Q: The target is a novel protein similar to Sart3, possibly a single domain: MESEGEGAPDDSYEGSGQSSSEEEDEKENEAEIQRLEEQLSINAFDYNCHVDLIKLLRQEGELERLRRARQKMSELFPLTEEIWLDWLKDEMKVADEGSYREKVYELFERAVKDYICPEIWLEYAQYSIGGMGEEGEIAKVRSIFERALTAVGLHMTKGSTLWDAYREFENAILGTIQVKRLLLCSKNGSI

The starting minibinder is: MRRRRSFLRLFEFAAREIKEAVEEFGGDLSEEAKNAIRDLFSQFGDFFDDNGFSFDFEEFLRL

Here is the predicted structure of the unmutated complex.
């Protein structure tokens, strides 16, 4: 036997059931997802496998599988700015539709610990402004701005943008409070 | 300037807070209160000019 009773091309000893492993599986998205998931069960530290998996899961719109895959990768590796921003963007979109902002805040808190990036901090502060509807939320936004300025406010090219945004925030808050105070005084005085 | 993208979010906050406060107040607004509202929203004037909008706060409040 040309493969020698030991390792012929058709056998099996090369392992793959040759015709079944051929061309078809390489081009199917769900088959590729399952292949990547199996590979990660064998080697959980395959970084490129994690990257490829989250790309395909995102394409398929598999939100729960995507969350689990991203969570798993984040437990094993520090994530890049691009991976964090994609994750944050996806969760912000879902939160706007479902009104569950707290999960997005928790994700931002992890991102700013994992990687110091002025752009992530600016996105965080801007997102928190969009969540203001209660007095407690104002203090939260202010705290986020102050933490961002502590972390990246000395960045000469990006820090001034953050300082300007903070000033605009405080000016809007002060103006709103002053109107509310005048309404209260008008009600009491007109009585 | 056009780079003040946070103005939209701040405008939405201020508009929501003032609308709720005026509705809760329930009475006729004093001229002092009306002027304070005009002054507050005037700080967003650059945003309106840059986006081709005109803001009528009295129509917005519908009070």
């Amino acid at each position: 036997m040309e493969s020698e009773g030991e390792g012929a091309p058709d056998d099996s000893y090369e392992g793959s059931g040759q015709s079944s492993s051929e061309e078809e599986d390489e081009k199917e998205n769900e088959a590729e997802i399952q292949r990547l998931e199996e590979q990660l069960s064998i080697n959980a530290f395959d970084y490129n496998c994690h990257v490829d998996l989250i790309k395909l899961l995102r394409q398929e719109g598999e939100l729960e599988r995507l969350r689990r895959a991203r969570q798993k990768m984040s437990e094993l590796f520090p994530l890049t700015e691009e991976i964090w921003l994609d994750w944050l963007k996806d969760e912000m979109k879902v939160a706007d539709e479902g009104s569950y902002r707290e999960k997005v805040y928790e994700l931002f808190e992890r991102a700013v610990k994992d990687y110091i990036c002025p752009e992530i901090w600016l996105e965080y502060a801007q997102y928190s402004i969009g969540g203001m509807g209660e007095e407690g939320e104002i203090a939260k936004v202010r705290s986020i701005f102050e933490r961002a300025l502590t972390a990246v406010g000395l960045h000469m090219t990006k820090g001034s943008t953050l300082w300007d945004a903070y000033r605009e925030f405080e000016n809007a808050i002060l103006g709103t409070i002053q109107v509310k105070r005048l309404l209260l005084c008008s009600k009491n005085g007109s009585i | 300037m056009r780079r003040r993208r946070s103005f939209l979010r701040l405008f939405e906050f201020a508009a929501r807070e003032i609308k709720e406060a005026v509705e809760e107040f329930g009475g006729d607004l004093s001229e002092e209160a009306k002027n304070a509202i005009r002054d507050l929203f005037s700080q967003f004037g650059d945003f309106f000019d840059d986006n081709g909008f005109s803001f009528d706060f009295e129509e917005f409040l519908r009070l």

Where do they meet?

A: On a mostly helical target surface, with a hydrophobic patch around Ile129, Met132 and Phe169 and a stretch from Thr176 to Lys187. Residues numbered up to 63 are the binder's here, and higher ones the target's. All structures and binding effects are computed, not measured.

Q: The first trial puts valine in place of Arg9, leucine in place of Phe13 and methionine in place of Arg16. The arginines hydrogen-bond to target backbone, and Phe13 touches Met132, Ile138 and Ile173. Is the complex strengthened or weakened?

A: Greatly weakened, in the prediction. Both hydrogen bonds vanish and Leu13 only grazes the patch, probably leaving it underfilled. The start remains the working design.

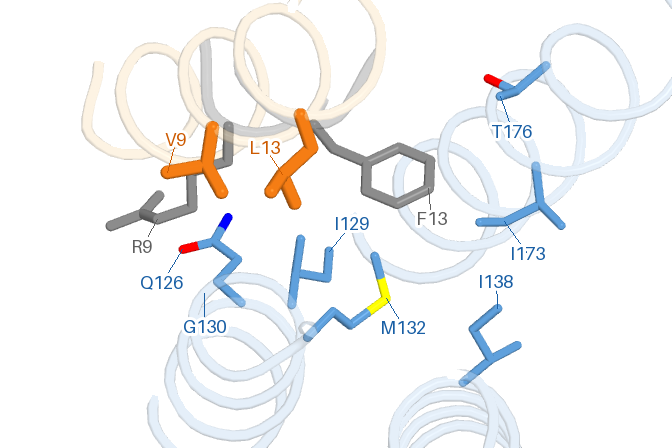
Valine in place of Arg9 and leucine in place of Phe13, near Ile129 and Met132, with old side chains gray, new ones orange and target residues blue. Here and below, any dashes link polar atoms that lie close in one sampled model; the description keeps to bonds found in a majority of the models.

Q: Say we put lysine in place of Glu17, aspartate in place of Glu32 and glutamine in place of Ala33. The originals pair with Lys180, touch Leu182 and graze Leu183, respectively. Gain or loss?

A: No real change is predicted. The salt bridge goes, but Gln33 hydrogen-bonds to Ser186, perhaps compensating.

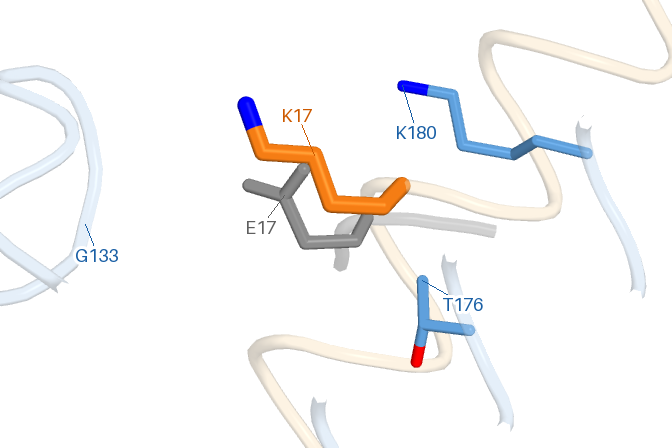
Lysine in place of Glu17, near Thr176 and Lys180.

Q: Phe25 lies against Leu183, Ser186 and Lys187, and Leu29 grazes Leu183. Do tryptophan in place of Phe13, tyrosine in place of Phe25 and glutamate in place of Leu29 leave binding intact?

A: Yes, predicted binding is essentially untouched. Trp13 keeps phenylalanine's partners and adds Thr176, suggesting room for a larger ring.

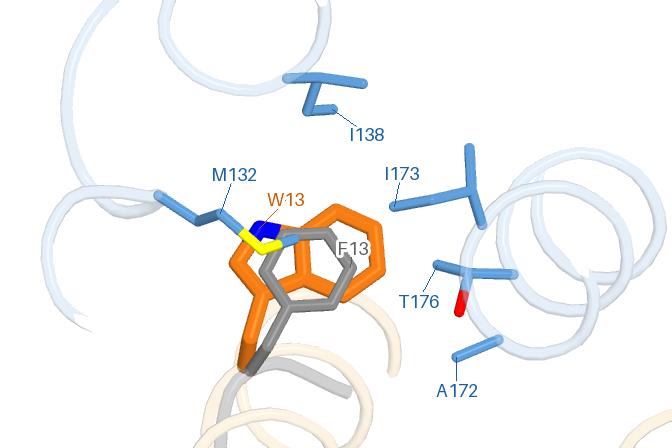
Tryptophan in place of Phe13, near Met132, Ile138 and Ile173.

Q: Take histidine in place of Arg4, aspartate in place of Ser6, tyrosine in place of Glu17 and glutamate in place of Gln43. Only Glu17 has firm contacts, with Thr176 and Lys180. The consequence?

A: Decline, predicted to be large. No reliable bound arrangement emerges, so contacts cannot explain it.

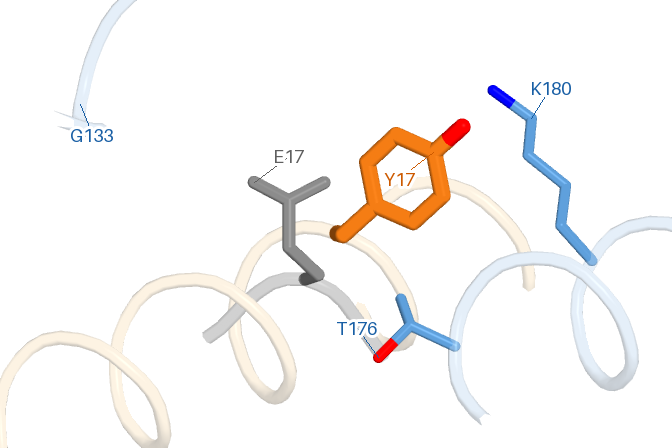
Tyrosine in place of Glu17, near Thr176 and Lys180.

Q: Leu10 nestles among Ile129, Glu168, Phe169 and Ala172. Is isoleucine in place of Leu10, with aspartate in place of Glu17 and phenylalanine in place of Gln43, better, worse or a tie?

A: Worse, as modelled. Ile10 loses Ala172, and Asp17 keeps the salt bridge but loses Thr176. Earlier branching and shorter reach may loosen the packing.

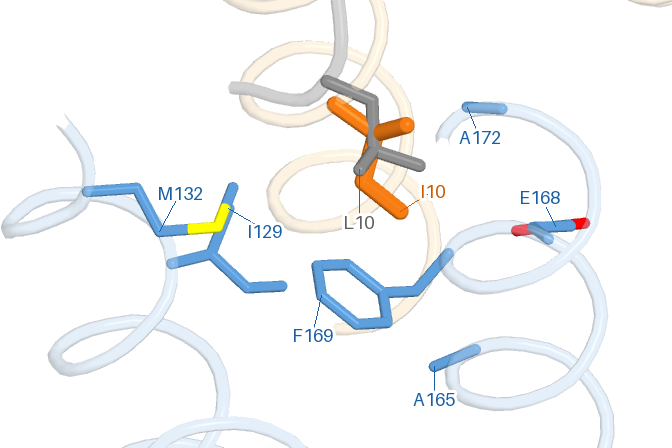
Isoleucine in place of Leu10, near Ile129, Phe169 and Ala172.

Q: Arg9 touches Gln126 and Ile129. Do lysine in place of Arg9, leucine in place of Phe13 and methionine in place of Phe25 strengthen or weaken the complex?

A: They are predicted to weaken it. Met25 keeps the old partners, but Lys9 loses the hydrogen bond and Leu13 reaches only Met132. Positive charge alone seems insufficient at position 9.

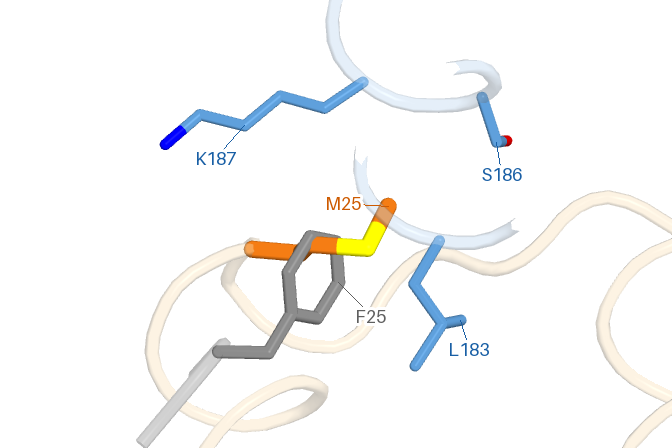
Methionine in place of Phe25, near Leu183, Ser186 and Lys187.

Q: Returning to those contact positions, suppose glutamine in place of Leu10, arginine in place of Glu17, leucine in place of Phe25 and arginine in place of Glu32. Gain or loss?

A: A large predicted loss, with no dependable placement on the target. Burying polar glutamine in the hydrophobic patch may contribute.

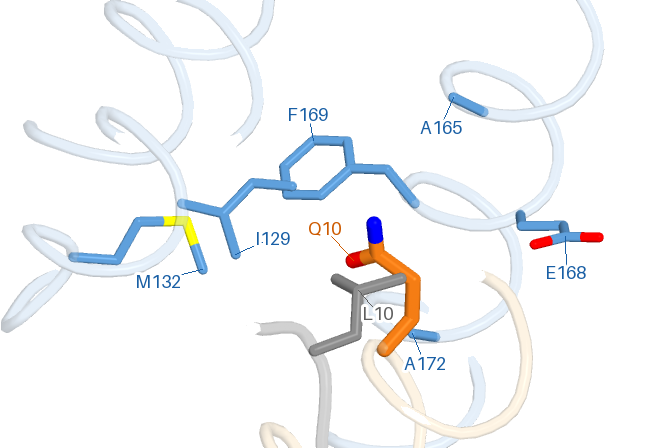
Glutamine in place of Leu10, near Ile129 and Phe169.

Q: Along the same helix, does binding stay intact with tyrosine in place of Arg9, valine in place of Phe13 and tyrosine in place of Phe25?

A: No, predicted binding is impaired. Tyr9 lies against Gln126 without the hydrogen bond, and Val13 loses Ile138 and Ile173. Either could matter.

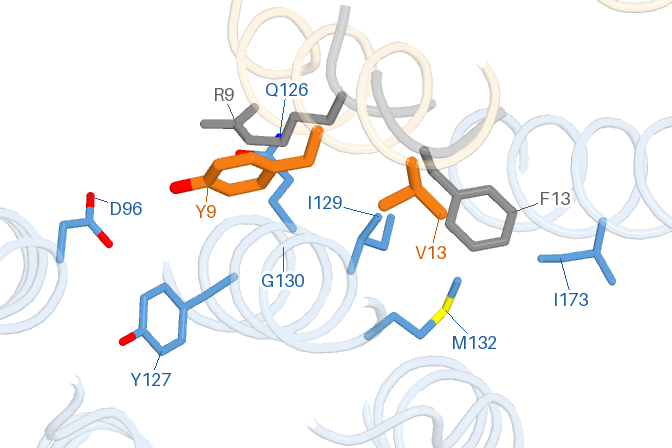
Tyrosine in place of Arg9 and valine in place of Phe13, near Gln126 and Met132.

Q: What word describes methionine in place of the noncontacting Arg4, tryptophan in place of Leu10 and lysine in place of Phe25?

A: Decline, and a steep one in the prediction. The binder finds no convincing position, possibly because tryptophan overfills leucine's niche.

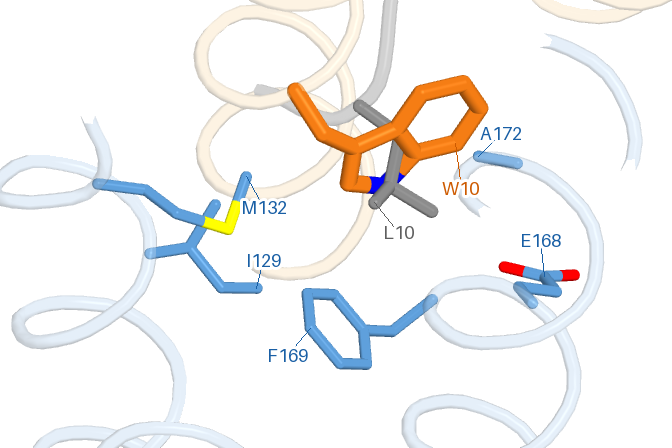
Tryptophan in place of Leu10, near Phe169 and Ala172.

Q: How would you tag serine in place of Arg4 and arginine in place of Leu29, plus, at the hydrophobic patch, isoleucine in place of Leu10 and leucine in place of Phe13?

A: Far worse, as computed. The bound structure is uncertain, but reshaping neighboring hydrophobic side chains together may spoil the fit.

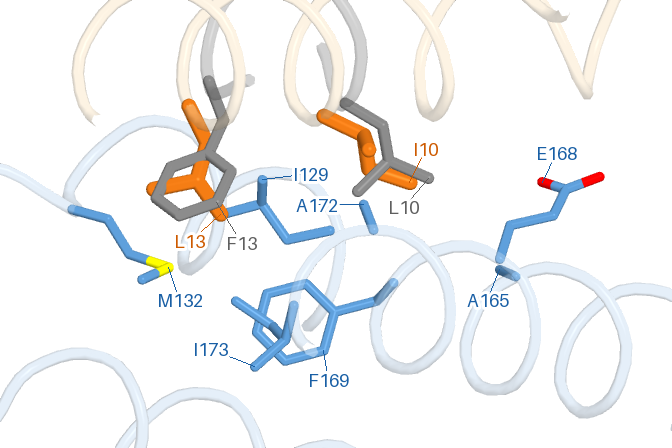
Isoleucine in place of Leu10 and leucine in place of Phe13, near Met132 and Phe169.

Q: Ile37 and Leu40 both touch Val179. Is the complex stronger or weaker with serine in place of Arg9, glutamate in place of Ala33 and lysine in place of both Ile37 and Leu40?

A: Much weaker, by prediction, with no trustworthy arrangement. Serine lacks arginine's reach, and lysines probably suit nonpolar Val179 poorly.

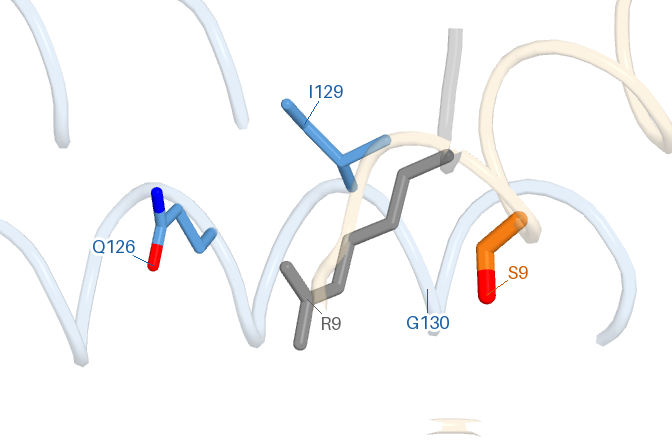
Serine in place of Arg9, near Gln126, Ile129 and Gly130.

Q: Say we put asparagine in place of Phe25 and glutamine in place of Ala33, both beside Leu183, and leucine in place of Phe47, which has no lasting target contact. Gain or loss?

A: A predicted gain, and this becomes the working design. Asn25 and Gln33 hydrogen-bond to the backbones of Leu183 and Leu182, respectively, while Ile18 and Ala21 gain packing against Leu183. The amides may anchor this end, though no change is isolated.

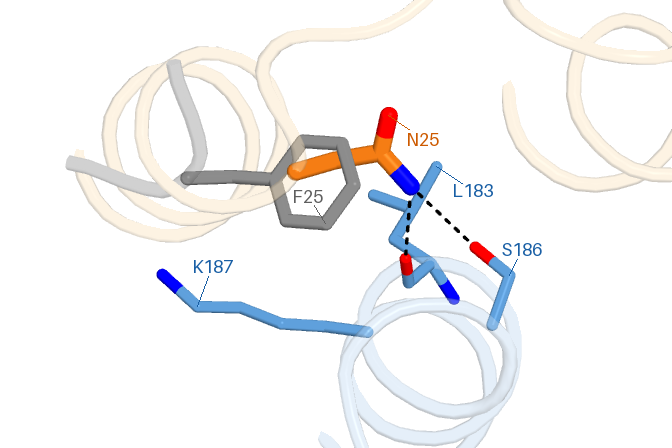
Asparagine in place of Phe25, near Leu183, Ser186 and Lys187.

Q: Now Arg2 pairs with Glu119 and Glu123, Ala14 grazes Thr176, and Ala21 touches Leu183 and Leu184. Does binding withstand tryptophan in place of Arg2, isoleucine in place of Leu10, glutamine in place of Ala14 and leucine in place of Ala21?

A: No, predicted binding suffers badly. Despite new hydrogen bonds from Gln14, Arg2's salt bridges go and Ile10 keeps only Ala172. Enlarging the alanines may push the helix away.

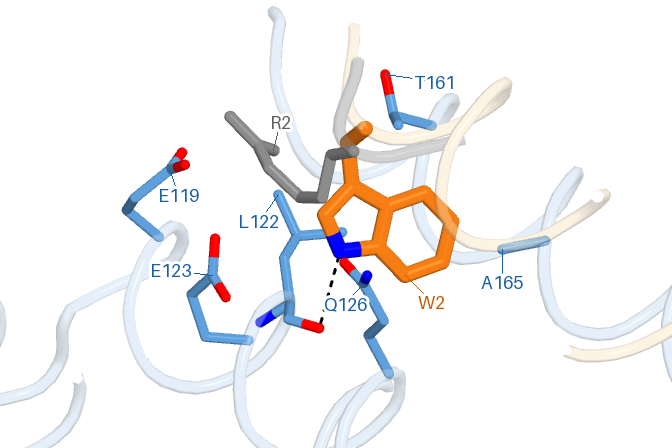
Tryptophan in place of Arg2, near Glu119, Leu122 and Glu123.

Q: Phe7 touches Glu168, and Gln43 skims Asn171 and Ala172. What is the effect of histidine in place of Phe7, valine in place of Phe13, phenylalanine in place of Leu29 and methionine in place of Gln43?

A: None to speak of, as modelled. Val13 keeps only Met132, but His7 hydrogen-bonds to Glu168, and Phe29 and Met43 pack more closely, perhaps offsetting that. The working design stays.

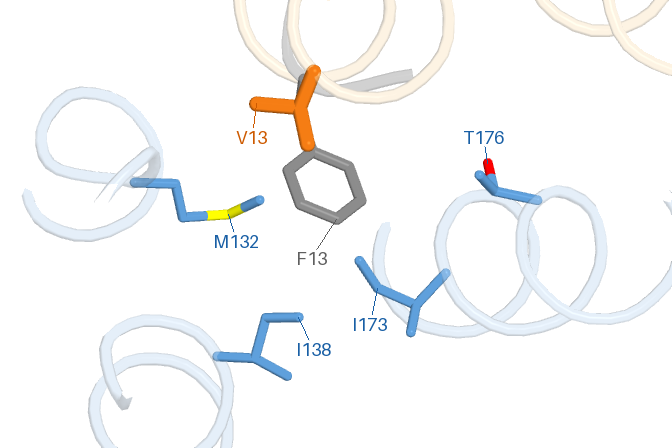
Valine in place of Phe13, near Met132, Ile138 and Ile173.

Q: Ser6 grazes Gln126 and Ile129, Leu40 touches Gly175, Thr176 and Val179, and Phe44 skims Ala172. Take serine in place of Arg2, alanine in place of Ser6, phenylalanine in place of Leu40 and leucine in place of Phe44. Better, worse or tie?

A: A predicted tie, so none is kept. Ser2 trades salt bridges for a hydrogen bond to Glu123, while Ala6 and Leu44 settle against their neighbors, possibly balancing the cost.

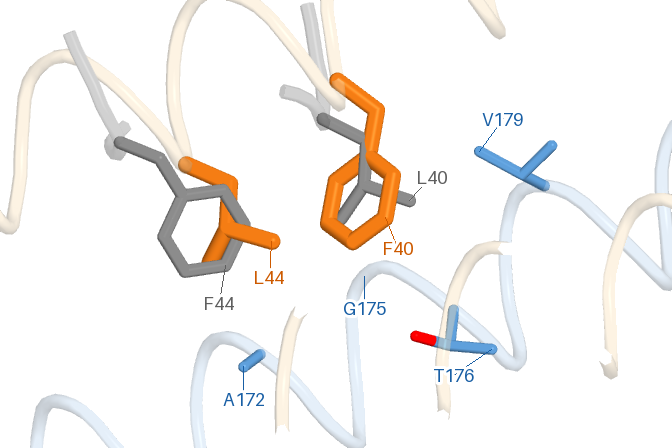
Phenylalanine in place of Leu40 and leucine in place of Phe44, near Ala172 and Val179.

Q: Glu24 touches Leu184 and makes a backbone hydrogen bond with Lys187. Do methionine in place of Leu10, lysine in place of Glu24, tyrosine in place of Glu32 and glutamate in place of Gln43 strengthen or weaken the complex?

A: They weaken the modelled complex, although Met10 touches more of the patch. Lys24 loses contact with Lys187, perhaps through charge repulsion.

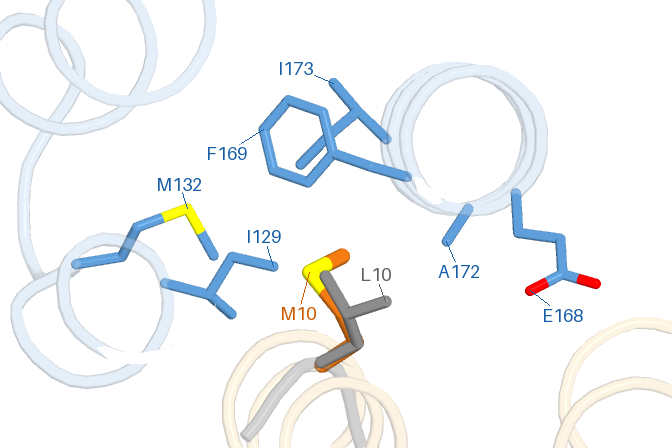
Methionine in place of Leu10, near Met132, Phe169 and Ile173.

Q: Suppose serine in place of Arg2, alanine in place of Ser6 and phenylalanine in place of Leu40 return, with valine in place of Leu29, the loop residue grazing Leu183. Gain or loss?

A: A predicted gain, making this the working design. Ser2 bonds to Glu123, Ala6 rests against Gln126 and Ile129, and Phe40 covers Ala172, Gly175 and Val179. Snugger nonpolar packing may help. This differs from the earlier tie only by having Val29, which still just grazes Leu183, and retaining Phe44, so the contacts do not clearly explain the advantage.

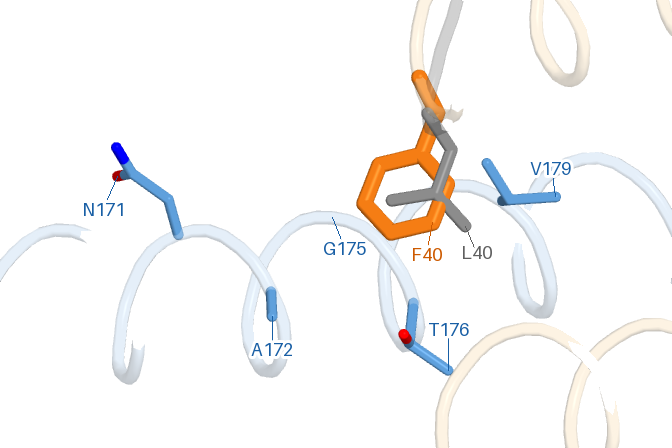
Phenylalanine in place of Leu40, near Ala172, Gly175 and Val179.

Q: Which design is best overall?

A: That one, predicted to be far better than the start: MSRRRAFLRLFEFAAREIKEAVEENGGDVSEEQKNAIRDFFSQFGDLFDDNGFSFDFEEFLRL

It carries forward Ser2, Ala6, Asn25, Val29, Gln33, Phe40 and Leu47, and its interface is modelled with confidence.

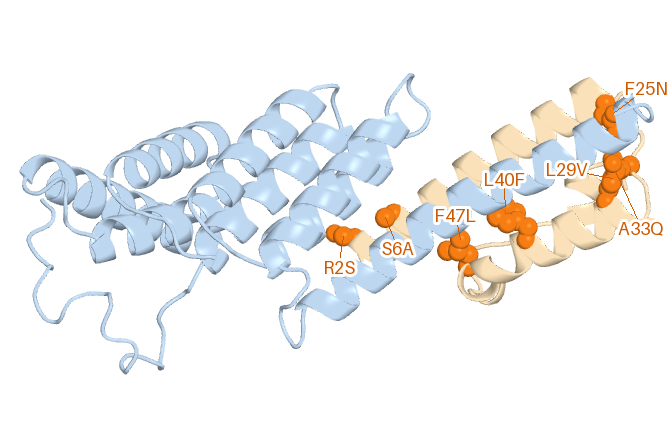
The whole final complex, with the target pale blue, the binder pale orange and side chains that differ from the start as orange spheres.

Q: What does this target want from a binder?

A: The predictions favor a first helix with Arg9 bonding to target backbone and Leu10 fitted against Ile129, Phe169 and Ala172. Every trial replacing either fares worse, though always alongside other changes. An aromatic residue at 13 best covers Met132, Ile138 and Ile173, yet valine is tolerated in one combination. Glu17 pairs with Lys180 but appears replaceable.

Around that core, they favor small alanine at 6, amides at 25 and 33 beside the stretch from Leu182 to Lys187, and hydrophobic residues at 37 and 40 over Val179. They disfavor combinations that put polar, bulky or beta-branched residues at 10, enlarge Ala14 and Ala21, or bring lysines against Val179 or Lys187.